Nanobody designs against the BH0206 protein

The target was the BH0206 protein from Bacillaceae, possibly just one domain of it: MAQQQPTVNLNDVVKNHASPPPCDSLLKIDIIEAVKGQATAIWQPDASFVNGVGVVMGGFVSSAADVAMAYAVASILNEKQTFGSIHLHTTFHRPVFPGRVTVIANVKKQGRSVSYVEAELFQRDRLVATSVSSVIIKEIN

The starting nanobody, numbered sequentially along the chain like the target, was: EVQLVESGGGLVQAGESLRLSCAASGSNDEIVYMGWYRQPPGKQREGVAAIIGSSYLRYAESVKGRFAISKANAKNTVYLQMNSLRPEDTAVYYCKVITSEDPYWGQGTQVTVSS

All structures and binding outcomes here are computational predictions, and none came from an experiment.

1. The first design changed S100T in the nanobody's CDR3 and was predicted to strengthen binding over the starting sequence. The serine had only grazed target I32 and I42. The threonine grazed both as well and just reached target R100. Its extra methyl group may have suited the nearby isoleucines, though contacts this faint explained little. This design became the reference.

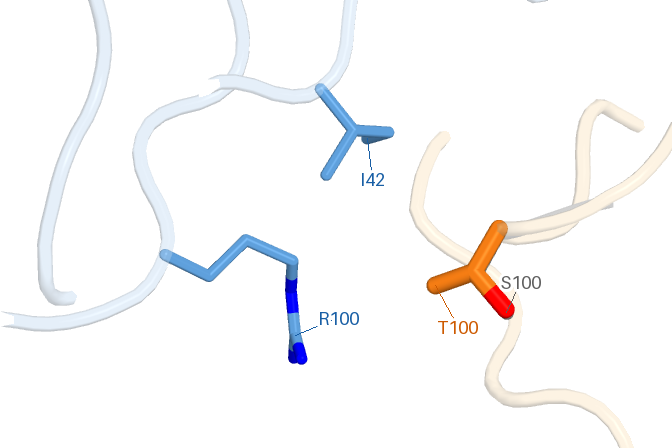
S100T is shown near target I42 and R100, with the old side chain in gray, the new one in orange and target residues in blue. Only one of the repeated predictions is pictured each time, with dashes for its possible hydrogen bonds; the text follows the consensus of the predictions, so the two can differ.

2. K96R, also in CDR3, brought a large predicted loss. The lysine had formed a salt bridge with target E33, whereas the arginine variant could not be placed reliably on the target. Since the positive charge was preserved, the likely problem was geometry: arginine is longer and ends in a broad, flat group that may not have fitted where lysine's small amine did. K96 stayed.

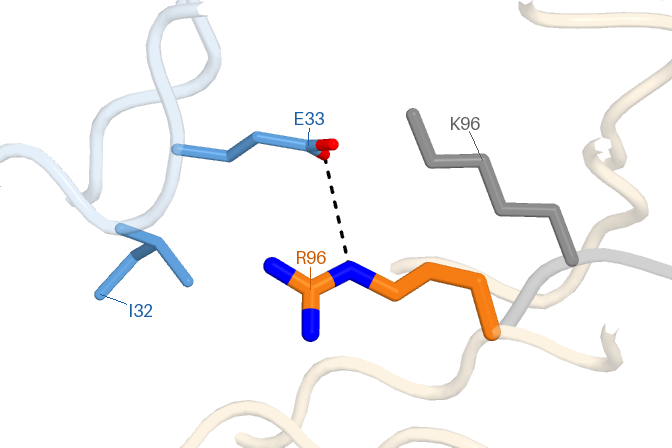
K96R is shown with target I32 and E33.

3. R58K in CDR2 was predicted to be advantageous. Both side chains made a salt bridge with target E120. Elsewhere, binder Y56 gained packing against target R126, and binder I98 lost its packing against target I32. Lysine may have supplied the charge while leaving the neighbouring residues more room, but this exchange of contacts did not clearly explain the gain. K58 joined T100 in the reference.

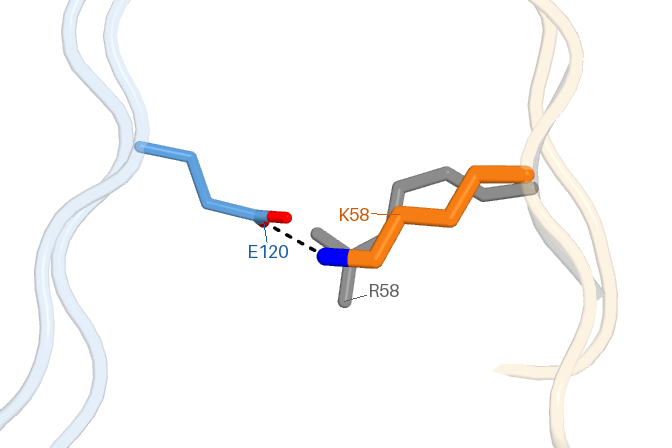
R58K is shown beside target E120.

4. With I52L in CDR2, binding was predicted to weaken sharply. Leucine still packed against target I104 and F122, as isoleucine had, but binder Y56 lost its packing against target D125 and R126. The two isomers are similarly hydrophobic and differ in where they branch. Moving the branch away from the backbone may have altered how CDR2 sat on the target's strands. The reference kept I52.

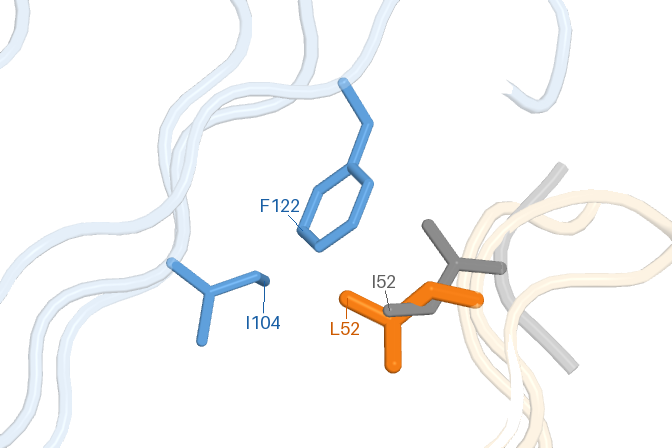
I52L is shown with target I104 and F122.

5. V32D in CDR1 and P103H in CDR3 were together predicted to be very damaging. The valine had packed against target I42 and R100, and the proline against target E33. The variant had no dependable binding pose. Aspartate would have put a charge against a hydrophobic isoleucine, a cost that the nearby arginine might not repay, while losing proline could have loosened CDR3. Either change could have been responsible, and both were dropped.

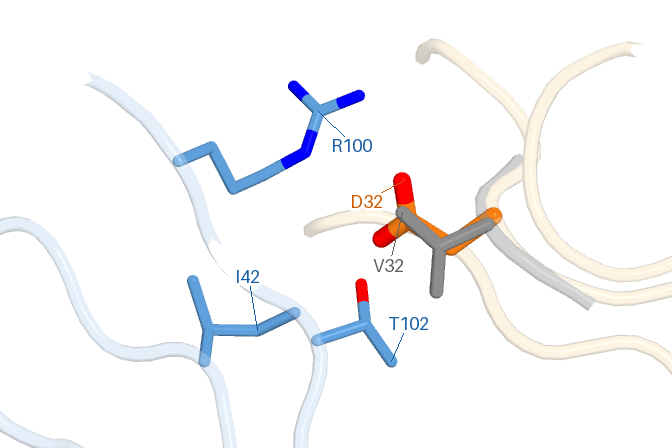
V32D is shown with target I42, R100 and T102, with the variant laid onto the earlier design's pose.

6. Y33W in CDR1, combined with I52V in CDR2, was predicted to be tolerated, with about the same result as the reference. Tryptophan only brushed target I104, like the tyrosine before it. Valine maintained the packing against target I104 and F122, although binder Y56 stopped packing against target D125. Unlike leucine, valine shares isoleucine's branch at the beta carbon, which suggested that this shape mattered at position 52, though the tryptophan could have masked a cost. The reference was unchanged.

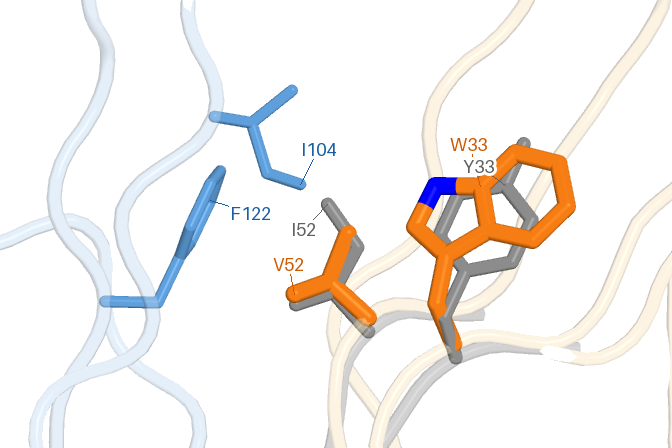
I52V and Y33W are shown with target I104 and F122.

7. Two adjacent CDR2 changes, S55Y and Y56D, were predicted to weaken binding greatly. S55 had made only marginal contact with target D125, while Y56 had lain against target F122, D125, R126 and L127. No convincing pose emerged for the variant. Aspartate removed the ring from a partly hydrophobic surface and would have brought a negative charge near target D125. Tyrosine may also have been too bulky at position 55. Neither change was kept.

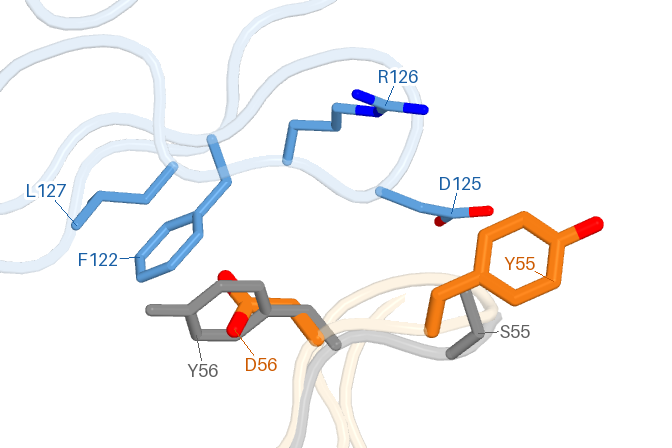
Y56D and S55Y are shown with target F122, D125, R126 and L127, with the variant superimposed on the earlier pose.

8. A predicted gain came from G53E in CDR2 together with E101K in CDR3. The glycine had scarcely reached target D125. Glutamate formed a salt bridge with target R100, hydrogen bonded to target T102 and to the backbone of target R124 and D125, and packed against target F122 and D125. It also sat close to the like charge of D125, a possible cost. Binder position 101 just brushed target I32 both before and after. The contacts made E53 the more plausible source of the gain, but the changes were not tested separately. Both entered the reference.

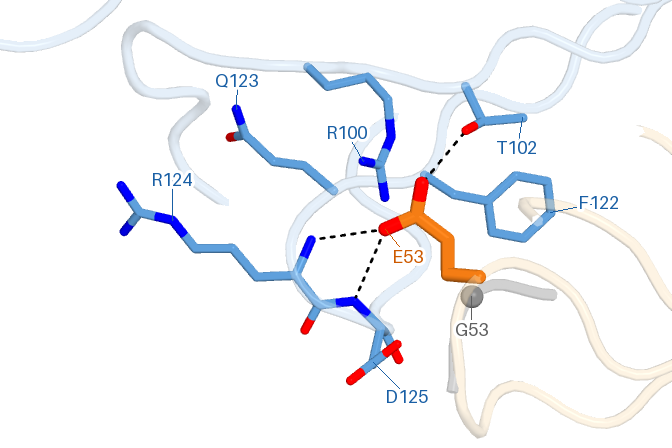
G53E is shown among target R100, T102, F122, Q123, R124 and D125.

9. The CDR3 pair T99V and D102V produced a large predicted loss. Both original residues had lightly touched target I32. V102 still did, but V99 made no consistent target contact. Binder K101 gained a salt bridge with target D30 and packing against target I32 and I42. Meanwhile, binder V32 lost its packing against target I42, and E53 lost both its packing against target F122 and its hydrogen bond to the target R124 backbone. Replacing two polar residues may have rearranged CDR3 at the expense of the other loops. The pair was discarded.

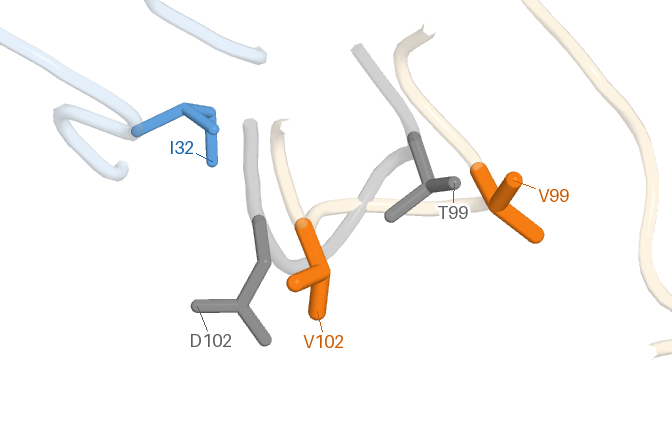
D102V and T99V are shown near target I32.

10. S55G in CDR2 was predicted to be severely damaging. In the reference, S55 now made a backbone hydrogen bond with target D125, and with glycine the complex could not be modelled with confidence. Glycine can make backbone hydrogen bonds too, so added flexibility in the loop, or the loss of the serine hydroxyl, was a more likely cause. S55 was retained.

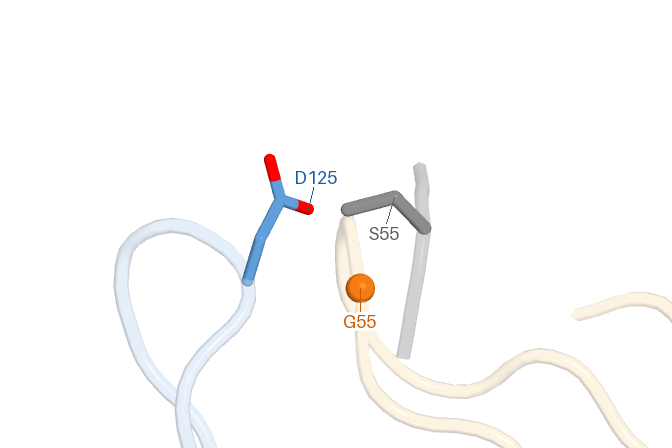
S55G is shown next to target D125, with the variant laid onto the earlier pose.

11. Binding was predicted to be much weaker with I52T in CDR2 and T99S in CDR3. I52 had packed against target I104 and F122, while T99 had only skimmed target I32. The variant lacked a reliable pose. Threonine has nearly the shape of valine but would have presented a hydroxyl to a hydrophobic patch. That made I52T the likelier culprit, though this design alone could not show it. The reference stood.

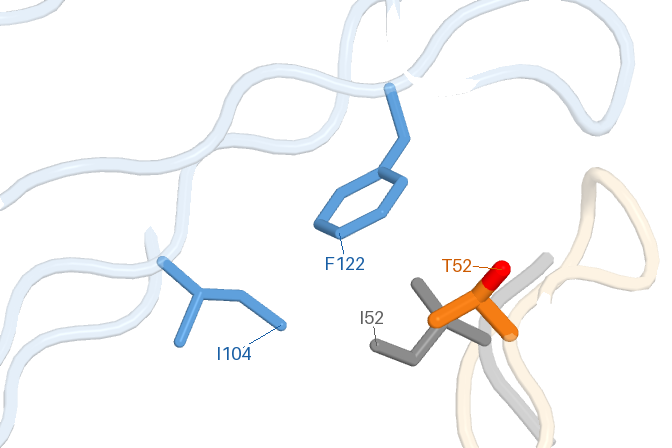
I52T is shown with target I104 and F122, with the variant placed on the earlier pose.

12. V32I in CDR1 plus Y56R in CDR2 gave a steep predicted loss. V32 had packed against target I42, R100 and T102, and Y56 against target F122 and L127. The variant's placement on the target was uncertain. Isoleucine might have overfilled a site that suited valine, and arginine might have been a poor substitute for an aromatic ring, despite the acidic target residues nearby. The effects could not be separated, and neither change was carried forward.

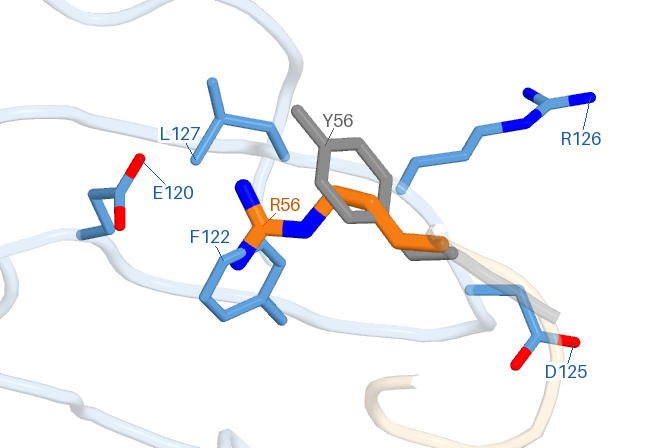
Y56R is shown with target E120, F122, D125, R126 and L127, with the variant overlaid on the earlier pose.

13. Y33I in CDR1 and Y56H in CDR2 were jointly predicted to strengthen binding. I33 packed against target I104, which the tyrosine had hardly reached. H56 kept the packing against target F122, gave up target L127, and both packed against target D125 and hydrogen bonded to its backbone. Binder T100 also gained packing against target I42. Hydrogen bonds were lost from binder Y37 to target Q38, from E53 to the target R124 backbone, and from S54 to target D125, although S54's backbone bond remained. Closer hydrophobic packing and a smaller ring able to hydrogen bond may have outweighed those losses. The pair was adopted, with the credit undivided.

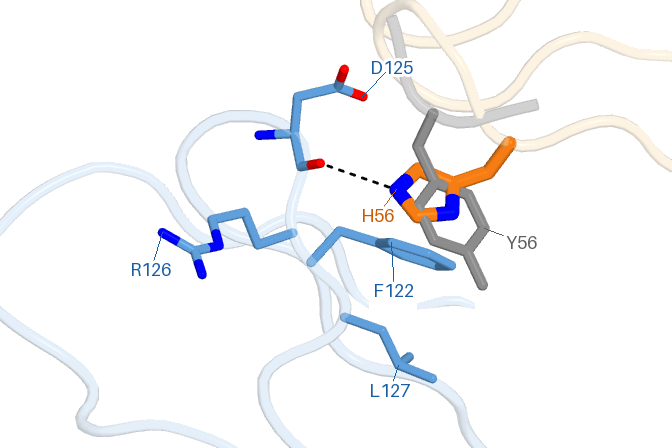
Y56H is shown with target F122, D125, R126 and L127.

14. T99S alone in CDR3 was predicted to leave binding essentially unchanged. Serine grazed target I32 just as threonine had, so the methyl group appeared to matter little. This pointed further toward I52T as the problem in design 11, although the reference had changed in between. T99 stayed in place.

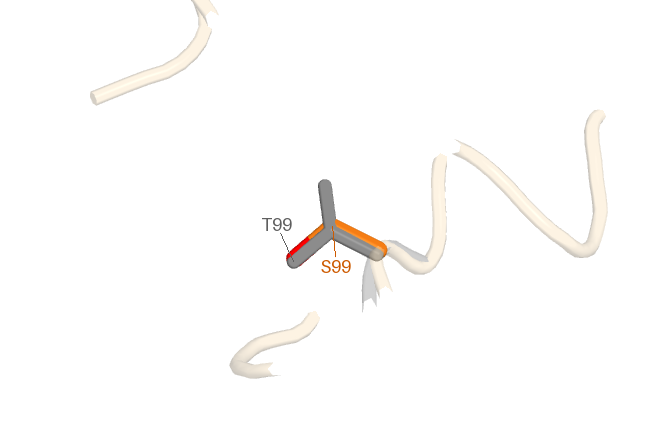
T99S is shown with no target residue close enough to be drawn.

15. For I52A in CDR2, the result was a large predicted loss. Isoleucine had packed against target I104 and F122, and the alanine variant found no trustworthy pose. A lone methyl group was probably too small to cover this patch. Taken with the leucine, valine and threonine designs, this suggested that position 52 needed both hydrophobic bulk and beta branching. I52 was kept.

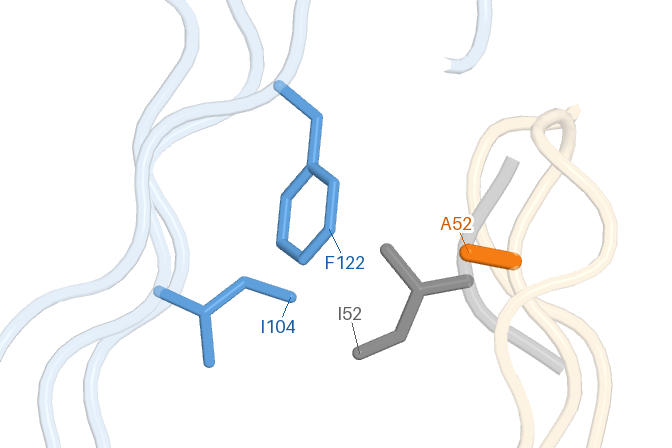
I52A is shown with target I104 and F122, with the variant laid onto the earlier pose.

16. S54R in CDR2 was predicted to be tolerated, with no clear gain or loss. Arginine preserved the backbone hydrogen bond with target D125 and added packing against it, but formed no salt bridge. Binder E53 moved out of close range of D125's like charge and lost its hydrogen bond to that residue's backbone, while binder V32 stopped packing against target R100. These shifts may have cancelled out. The reference kept S54.

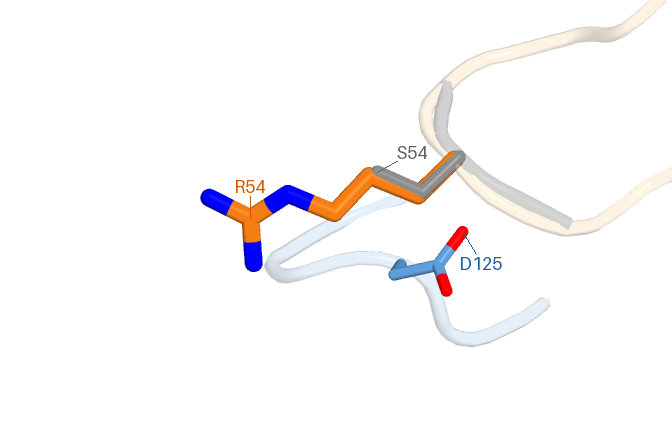
S54R is shown beside target D125.

The best design overall was design 13, which carried Y33I, G53E, Y56H, R58K, S100T and E101K. It was predicted to bind far better than the starting nanobody, with a confidently modelled interface.

Its sequence was: EVQLVESGGGLVQAGESLRLSCAASGSNDEIVIMGWYRQPPGKQREGVAAIIESSHLKYAESVKGRFAISKANAKNTVYLQMNSLRPEDTAVYYCKVITTKDPYWGQGTQVTVSS

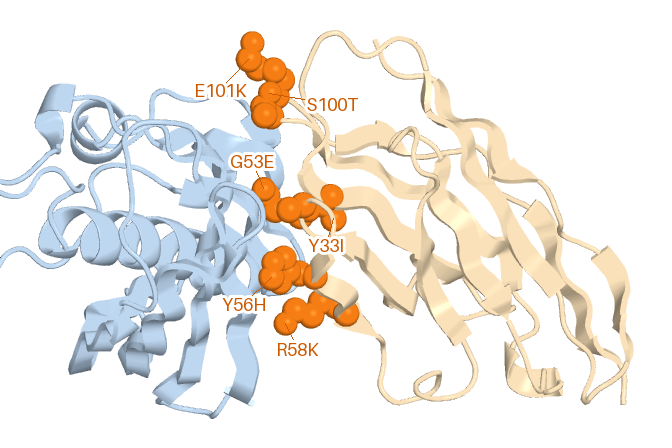
The final complex is shown with the target in pale blue, the binder in pale orange and the side chains that differ from the start as orange spheres.

For a binder to this target, the predictions favored hydrophobic packing on its exposed strands, supported by well-placed charges. Target I104 and F122 were best served by a beta-branched hydrophobic residue at binder position 52, with I33 alongside. Binder V32, I98 and T100 covered the patch made by target I32, T40 and I42, and P103 rested against target E33. Lysine was preferred to arginine at both binder 96 and 58, opposite target E33 and E120, while binder E30 and E53 paired with target R100. Around target D125, the favored arrangement was a hydrogen-bonding CDR2 with serine at 55 and an aromatic ring at 56. Binder positions 54 and 99 had some latitude.

The predictions argued against leucine or alanine at binder 52, glycine at 55 and arginine at 96. Less certainly, because they came in pairs, they also disfavored threonine at 52, aspartate or isoleucine at 32, tyrosine at 55, aspartate or arginine at 56, valines at 99 and 102, and histidine in place of P103.